Client: The target is an anti-sigma factor antagonist from Succinatimonas, possibly just one domain: MKITPENFEKYTILTVEGRVDATTAETFYTQTAEFLEKDNKPLLLDFSNLEYISSAGLRSVLKIAKNCQTKHLFFACFALQKPVADVFKFSGFNTIIKIFADKDSAIASLTC

The starting binder is a nanobody: EVQLVESGGGLVQAGGSLRLSCVASGITIRDNLMAWYRQPPGNERDWVATILDELFVVADSVKGRFTVSRDNAKNTLYLQMNSLEPEDTATYYCWDFEHQIWGQGTLVTVSS

Predicted complex (target, then binder):
């Protein structure tokens, strides 16, 4: 699992590659929380190269979403591959986590 | 052998209540994303509720009427259904995301 940050003036994009499973979920959470704490800006997760997410990974995403909510910061995920998108849809977590088809759609929503 | 076995279904009058159970064997559900689905007669499976840790979400159609909980000591997931309506008539299934398995289902019939 690899996280690549892109820090823009008004938001941060984190590109997440590989797998967020029981062995990587804590690292995913810790690194993402550090960017959020340091930059204190809207946060977008690029899941275009995310191949798999476990229950532990979903828990980490939910904790990040709650952190952003507490800080009144926009949080969203985008470009989910179908197996991962199905997990969010079938779990109903797409009703509490904003999910967009692509980067442009996610960035456009920041005007809220 | 990994199994999910639902129980607690039956015939109930509109306005009544039922509690469904889903007992897991061969796996521990403590840290898993677990969900309830239902399949009305002649229709596809619809998502009803999801639980991960102490967080649960429910479909809009059952909000305020259904709650989800689990007992980790008994390795059991529960669905508490209150204020039942005829439209809640369906076979109810539990789902374990981590292992991608379904139970056999338990039939709930709500009469007017």
């Amino acid at each position: 699992m690899k996280i690549t940050p892109e820090n823009f003036e008004k938001y941060t994009i984190l590109t997440v590659e590989g797998r967020v499973d029981a062995t990587t979920a804590e690292t995913f959470y810790t690194q993402t929380a550090e960017f959020l704490e340091k930059d204190n800006k809207p946060l977008l997760l690029d899941f275009s190269n995310l191949e798999y997410i476990s229950s532990a990974g979903l828990r980490s995403v939910l904790k990040i979403a709650k952190n952003c909510q507490t800080k009144h910061l926009f949080f969203a995920c985008f470009a989910l591959q179908k197996p991962v998108a199905d997990v969010f849809k079938f779990s109903g977590f797409n009703t509490i986590i904003k999910i967009f088809a692509d980067k442009d759609s996610a960035i456009a929503s920041l005007t809220c | 052998e990994v199994q999910l076995v639902e129980s607690g279904g039956g015939l109930v009058q509109a306005g009544g209540s039922l509690r469904l159970s889903c007992v897991a064997s061969g796996i521990t559900i403590r840290d898993n994303l677990m969900a309830w689905y239902r399949q009305p007669p002649g229709n596809e499976r619809d998502w009803v509720a999801t639980i991960l840790d102490e967080l649960f979400v429910v479909a809009d159609s059952v909000k305020g009427r259904f709650t989800v909980s689990r007992d980790n000591a008994k390795n059991t997931l529960y669905l508490q259904m209150n204020s039942l309506e005829p439209e809640d008539t369906a076979t109810y299934y539990c789902w374990d995301f981590e292992h991608q398995i379904w139970g056999q289902g338990t039939l709930v019939t709500v009469s007017s």

Where does it sit?

Consultant: On a mostly helical patch of the target, with Ser55, Leu58, Arg59 and Leu62 on one side and Val87, Phe90, Ser91, Phe93 and Ile96 on the other. Numbering is sequential along each chain, with no antibody scheme. All structures and outcomes here are predictions, and real binding may differ.

Client: True or false: substituting the binder's Asp31 to Gly, in CDR1, changes predicted binding very little.

Consultant: True. Both residues hydrogen-bond to target Arg59 through their backbone, so the side chain seems dispensable. The starting binder remains the best design so far.

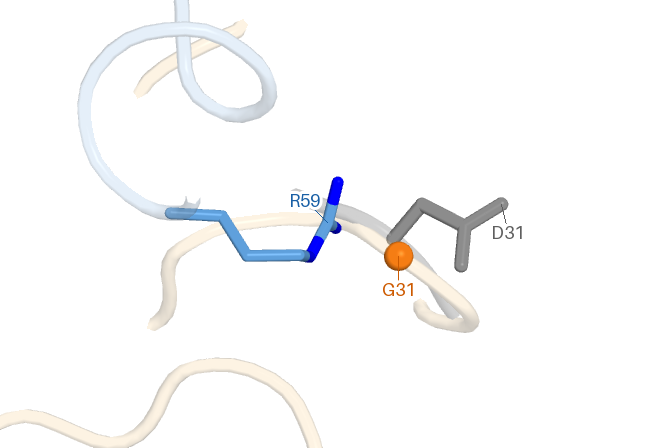
Asp31 to Gly beside target Arg59, with the old side chain gray, the new one orange and target residues blue. Only one of the repeated predictions is pictured each time, with dashes for its possible hydrogen bonds; only those that persist from model to model count as bonds in the text.

Client: Is Phe97 to His with Glu98 to Lys, in CDR3, expected to keep, gain or lose binding?

Consultant: Likely to lose it. Phe97 lies against target Ile53, Ser54, Ser55 and Val87, while His reaches only Val87. Glu98 hydrogen-bonds to the side chain and backbone of target Ser55, while Lys finds no stable partner. Either loss could be responsible.

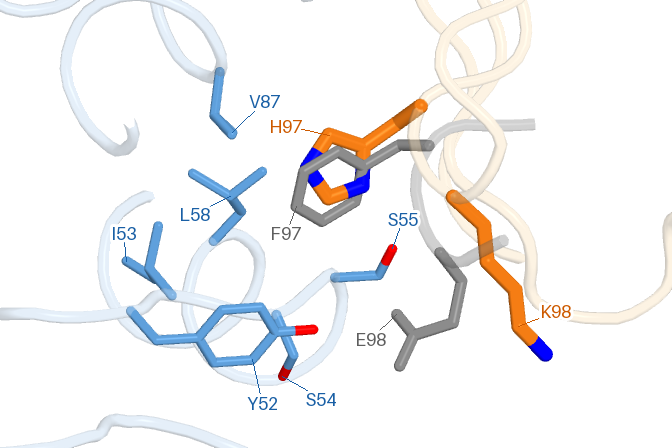
Phe97 to His and Glu98 to Lys, near target Ser55 and Val87.

Client: Do Asp31 to Gly, Val57 to Leu and Glu98 to Asp make a better or worse binder?

Consultant: A better one, by prediction. Gly31 keeps its backbone bond. In CDR2, Leu57 touches target Ile96 but gives up valine's contact with Phe93. The shorter Asp98 retains the hydrogen bonds to target Ser55 and also nestles against it. No substitution can take sole credit, and all three carry forward in the best design so far.

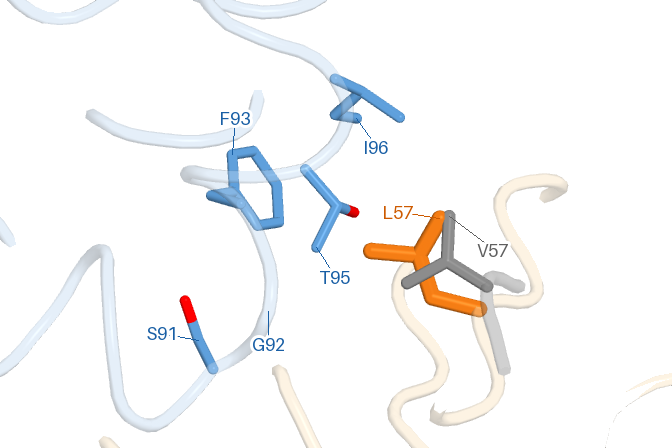
Val57 to Leu, near target Phe93 and Ile96.

Client: Against that design, does binding improve with Leu33 to Ile, Leu55 to Pro and Asp98 to Gln?

Consultant: No, predicted binding falls sharply, and the model cannot place the binder reliably. The original residues all engage the target: Leu33 at Ser55, Ser91 and Phe93, Leu55 at Leu62, Phe93 and Ile96, and Asp98 at Ser55. Their separate effects are unclear.

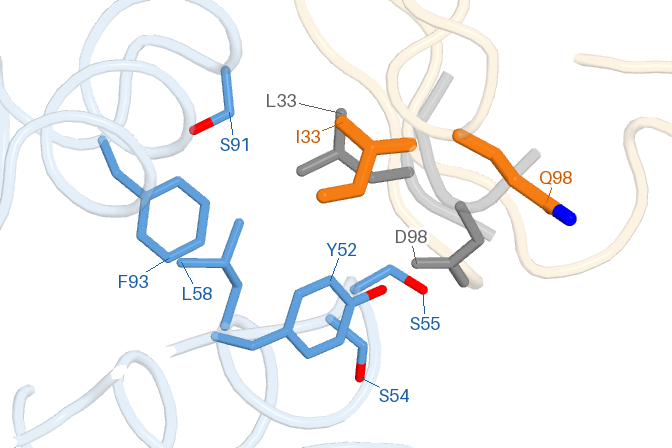
Leu33 to Ile and Asp98 to Gln, near target Ser55, Ser91 and Phe93.

Client: Pick the word for Leu33 to Gln with Leu52 to Phe: stronger or weaker?

Consultant: Weaker, in the model, and the binder sits differently. Gln33 meets target Leu62 and Phe93, losing leucine's backbone bond to Ser55. In CDR2, Phe52 meets target Leu62 and Lys63 instead of Leu58, Arg59 and Phe93.

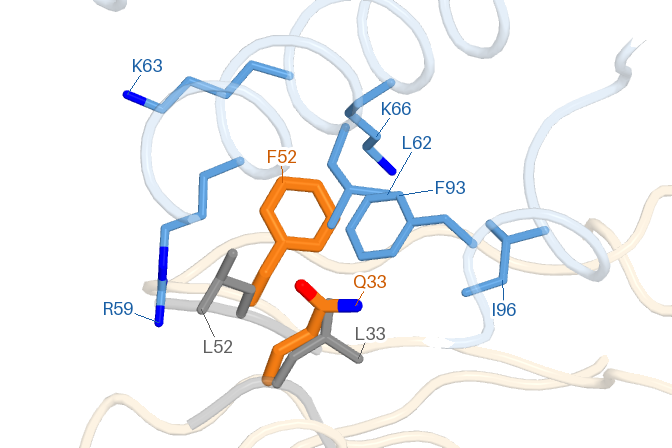
Leu33 to Gln and Leu52 to Phe near target Leu62, Lys63 and Phe93, with the earlier binder overlaid on this design's pose.

Client: True or false: Leu33 to Gln alone changes binding very little.

Consultant: False; predicted binding deteriorates greatly, with no trustworthy pose. Leu33 rests against target Ser91 and Phe93, and a polar amide probably suits that aromatic neighbour poorly.

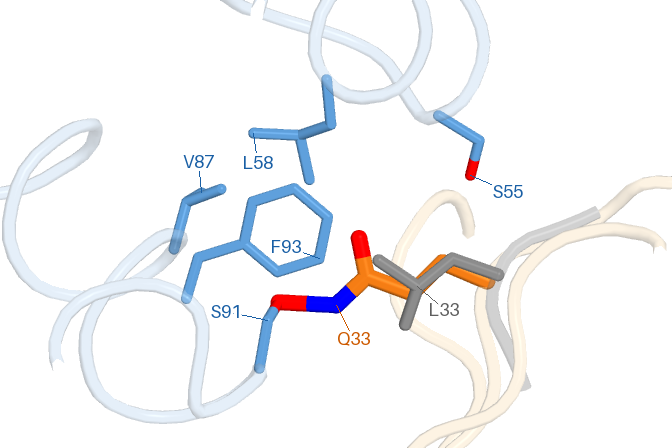
Leu33 to Gln, near target Ser55, Ser91 and Phe93.

Client: Should Phe97 to Leu keep, gain or lose binding?

Consultant: It is expected to gain, and becomes the best design so far. Phe97 here touches target Ile53, Ser54, Ser55, Leu58 and Val87, whereas Leu touches only Val87. The contacts don't explain the gain, though a smaller hydrophobic side chain may fit more comfortably.

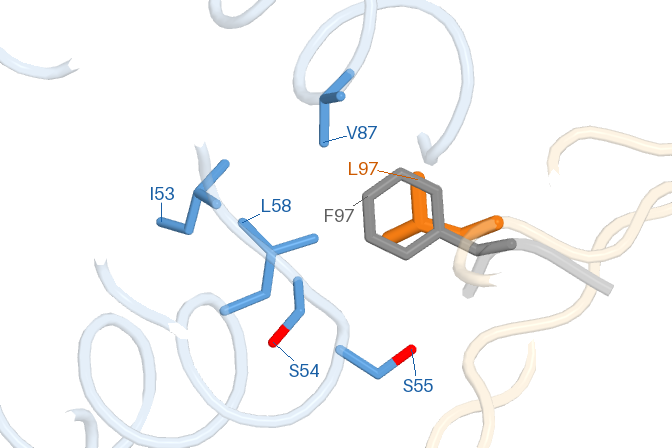
Phe97 to Leu, near target Ser55, Leu58 and Val87.

Client: Does Gly31 to Phe make a better or worse binder?

Consultant: Neither; the prediction is comparable, and Gly stays. The backbone bond to target Arg59 persists, and the ring adds no contact.

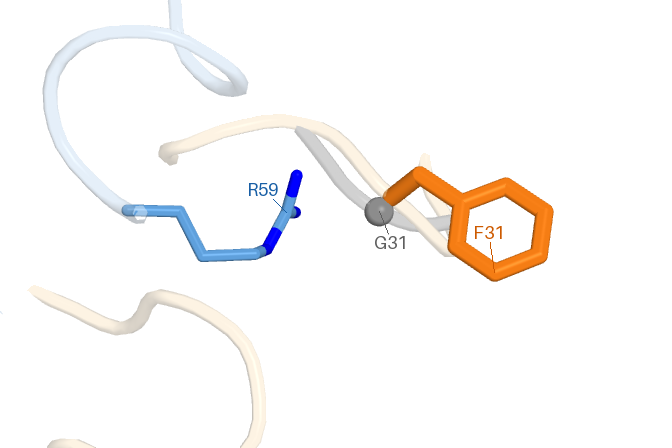
Gly31 to Phe, beside target Arg59.

Client: Does binding improve with Leu52 to Pro, Trp95 to Asp and Asp98 to Tyr?

Consultant: No, a steep decline is predicted, without a dependable pose. This replaces the residues covering target Leu58, Arg59 and Phe93 (Leu52), Phe90 (Trp95, in CDR3) and Ser55 (Asp98). Proline may also distort CDR2.

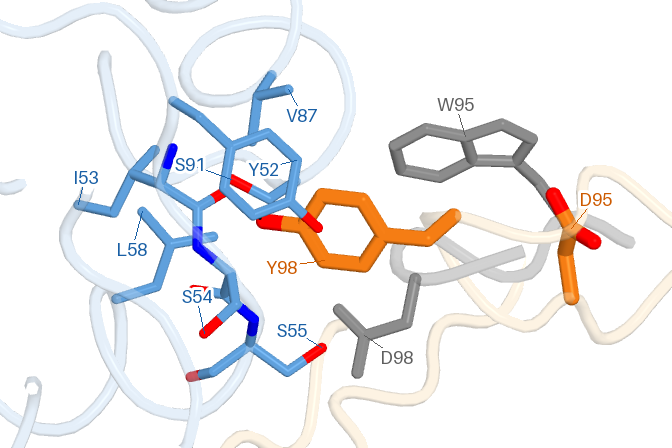
Trp95 to Asp and Asp98 to Tyr, near target Ser55, Val87 and Ser91.

Client: Stronger or weaker for Leu97 to Arg with Asp98 to Asn?

Consultant: Much weaker, as modelled. Arg97 keeps target Val87, adds Tyr52 and Leu58, and hydrogen-bonds to the Ile53 backbone. Asn98 preserves the hydrogen bonds to target Ser55 but sits less snugly. Placing a positive charge among hydrophobic residues, or removing the negative one, may outweigh the added contacts.

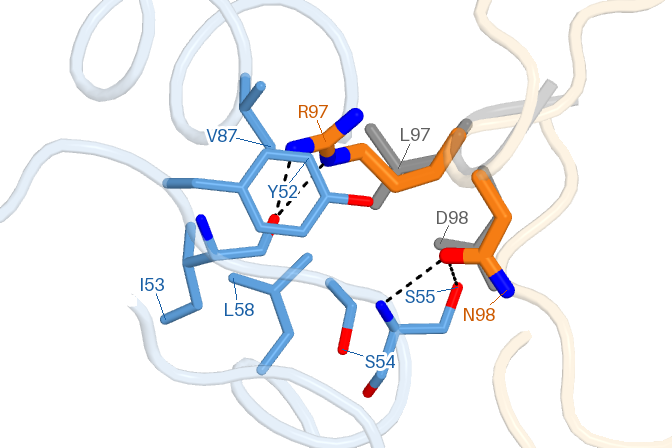
Leu97 to Arg and Asp98 to Asn, near target Tyr52, Ile53, Ser55 and Val87.

Client: True or false: Gly31 to Ser, Thr50 to Val and Leu97 to Gly change binding very little.

Consultant: False; predicted binding is far poorer, in a different pose. Ser31 and Gly97 lose target Arg59 and Val87, respectively. In CDR2, Thr50 hydrogen-bonds to the backbone of target Ser91, while Val, lacking the hydroxyl, ends up against Leu62 and Ile96. That bond may help position the binder.

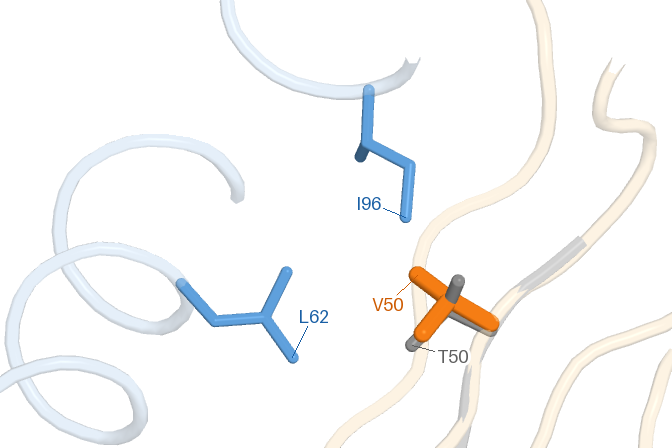
Thr50 to Val near target Leu62 and Ile96, with the earlier binder overlaid on this design's pose.

Client: Would Asn32 to Ser, Leu33 to Arg and Thr50 to His keep, gain or lose binding?

Consultant: Likely to lose a great deal, and no convincing pose emerges. Asn32 only grazes target Ser55, so I suspect the bulkier, polar replacements for Leu33 and Thr50, which both lie against target Ser91.

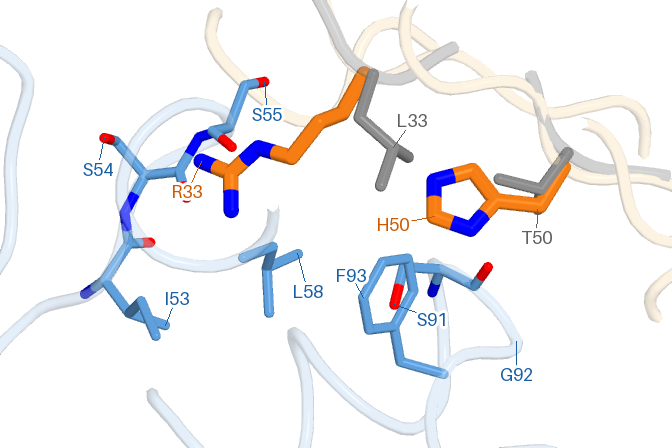
Leu33 to Arg and Thr50 to His near target Ser91 and Phe93, with this design overlaid on the earlier pose.

Client: Is the binder better or worse with Leu55 to Phe and Trp95 to Glu?

Consultant: Far worse, by prediction, and the pose shifts. Phe55, in CDR2, keeps target Leu62 but loses Phe93 and Ile96. Glu95 hardly reaches target Phe90, where tryptophan offers a broad aromatic surface. The binder's Leu33 also loses its bond to target Ser55.

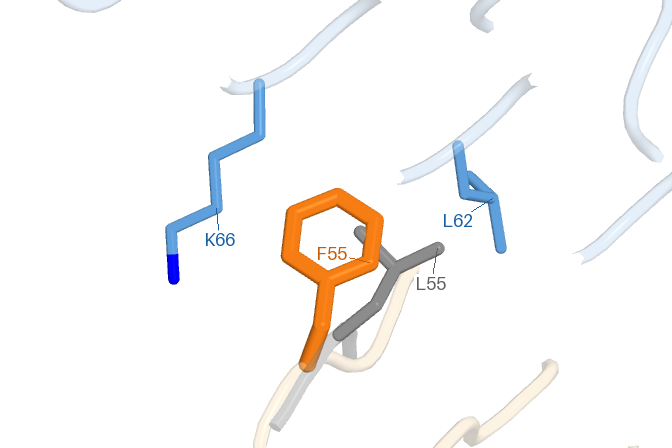
Leu55 to Phe near target Leu62 and Lys66, with the earlier binder overlaid on this design's pose.

Client: Does Leu57 to Lys improve binding?

Consultant: No, predicted binding drops heavily. Lys still touches target Ile96, and framework Tyr37 even gains a hydrogen bond to the backbone of target Lys89. Contacts don't account for the drop, but a charge beside Ile96 is plausibly costly.

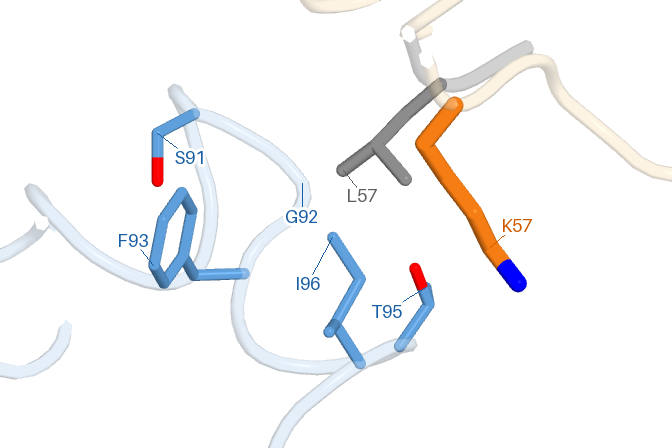
Leu57 to Lys, near target Phe93 and Ile96.

Client: Stronger or weaker for Asp98 to Trp?

Consultant: Much weaker, in the model. Trp merely brushes target Ser55, without aspartate's hydrogen bonds. The binder's Gly31 and Leu33 also lose their backbone bonds, suggesting that the large ring unsettles CDR1 too.

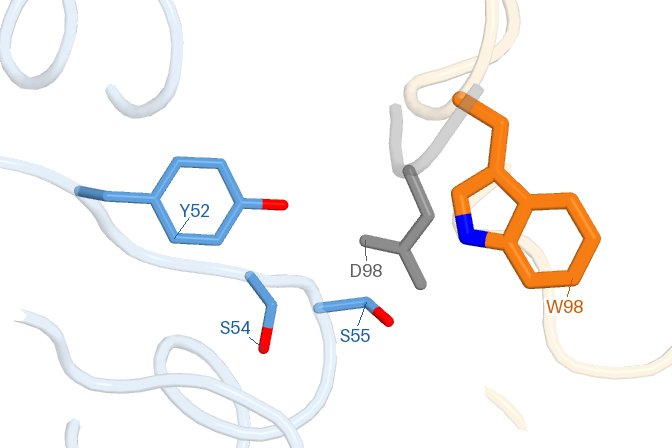
Asp98 to Trp, near target Tyr52, Ser54 and Ser55.

Client: True or false: Asp98 to Ser changes binding very little.

Consultant: False; it is predicted to deteriorate, though less than with Trp. Ser makes no lasting target contact. Being small and polar seems insufficient to replace a carboxylate that accepts hydrogen bonds from target Ser55.

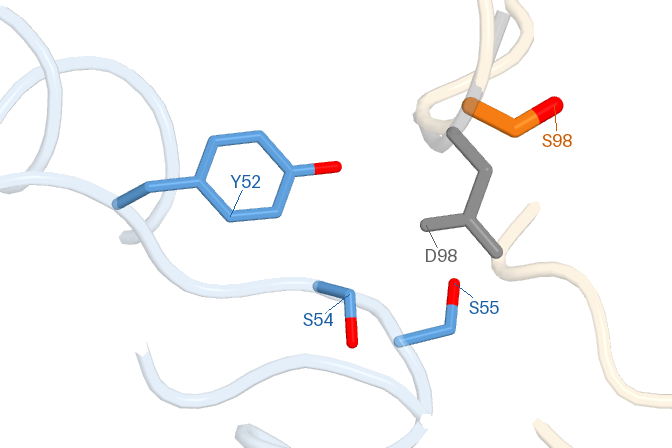
Asp98 to Ser, near target Ser54 and Ser55.

Client: Is Leu55 to Phe with Gln100 to Asn expected to keep, gain or lose binding?

Consultant: Likely to gain, and both carry forward in the best design so far. Phe55 spans target Leu62, Phe93 and Ile96, as leucine does, perhaps filling the space better. Position 100, in CDR3, makes no stable contact either way, though an indirect effect is possible. This also points to Trp95 to Glu as the problem in the earlier Phe55 design.

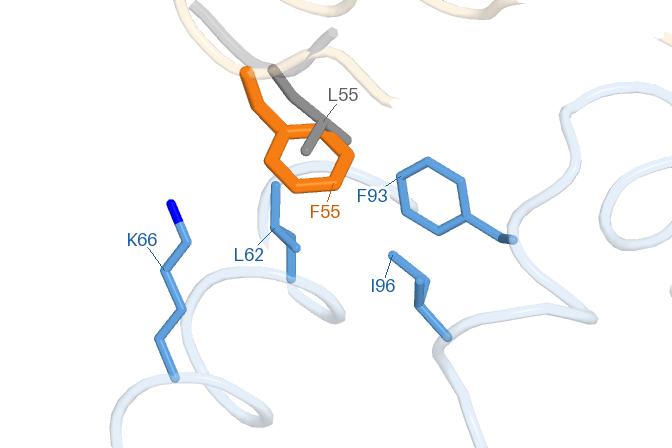
Leu55 to Phe, near target Leu62, Phe93 and Ile96.

Client: Do Gly31 to His and Leu97 to Pro make a better or worse binder?

Consultant: A far worse one, as computed. His31 retains the backbone bond to target Arg59, but Pro97 loses Val87, and the binder's Phe55 slips off target Phe93. Since position 31 tolerates both Asp and Phe, proline is the likelier cause.

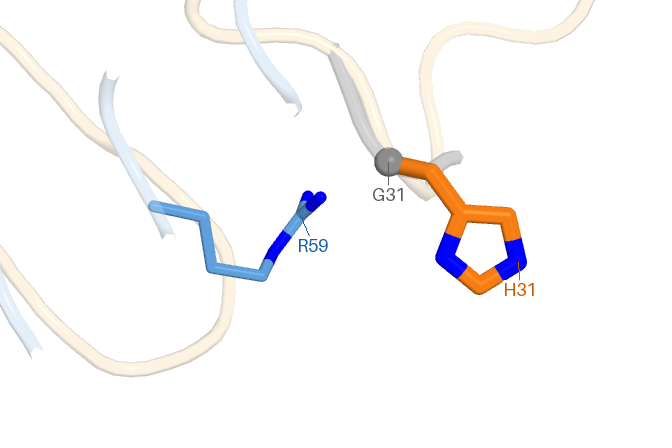
Gly31 to His, beside target Arg59.

Client: Does binding improve with Leu33 to His and Asp98 to Gln?

Consultant: No, a large decline is predicted. His33 still hydrogen-bonds to target Ser55 and touches Ser91, but loses Phe93. Gln98 scarcely reaches target Ser55, and the binder's Leu97 leaves target Val87. Both substitutions plausibly contribute.

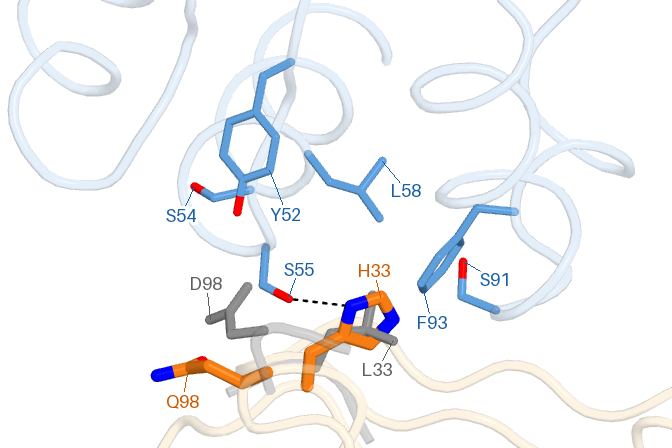
Leu33 to His and Asp98 to Gln, near target Ser55, Ser91 and Phe93.

Client: Which design comes out best overall?

Consultant: The one combining Asp31 to Gly, Leu55 to Phe, Val57 to Leu, Phe97 to Leu, Glu98 to Asp and Gln100 to Asn. It has a confidently modelled interface and is predicted to bind far better than the start: EVQLVESGGGLVQAGGSLRLSCVASGITIRGNLMAWYRQPPGNERDWVATILDEFFLVADSVKGRFTVSRDNAKNTLYLQMNSLEPEDTATYYCWDLDHNIWGQGTLVTVSS

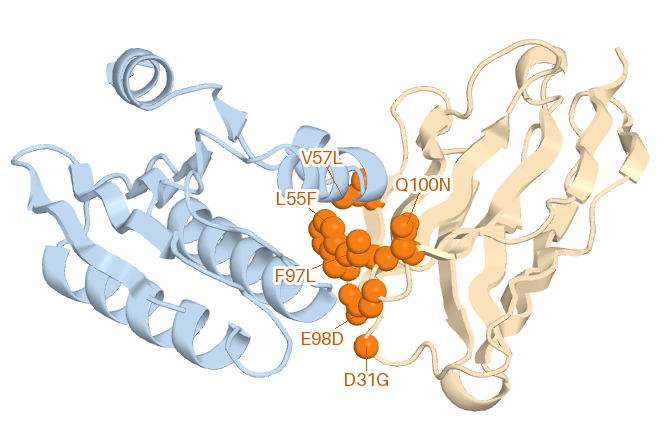
The final complex, with the target pale blue, the binder pale orange and side chains that differ from the start as orange spheres.

Client: What does this target want from a binder?

Consultant: The predictions favor hydrophobic cover with well-placed polar anchors. On the binder, that means Leu33 against target Ser91 and Phe93, Leu52 against Leu58 and Arg59, Phe55 across Leu62, Phe93 and Ile96, Leu57 against Ile96, Trp95 against Phe90, and Leu97 against Val87.

The favored anchors are a carboxylate at binder position 98 for target Ser55, and Thr50 for the backbone of target Ser91. The best design also retains Asp53's salt bridge to target Arg59, plus framework Tyr37 on target Phe90 and Trp47 on target Ser91 and Gly92, though these are never varied. Binder position 31 works through its backbone and accepts varied side chains.

The predictions argue against polar or charged residues at binder positions 33, 57, 95 and 97, and against replacing the acid at 98. Prolines at the interface also fare badly, though they appear only alongside other substitutions.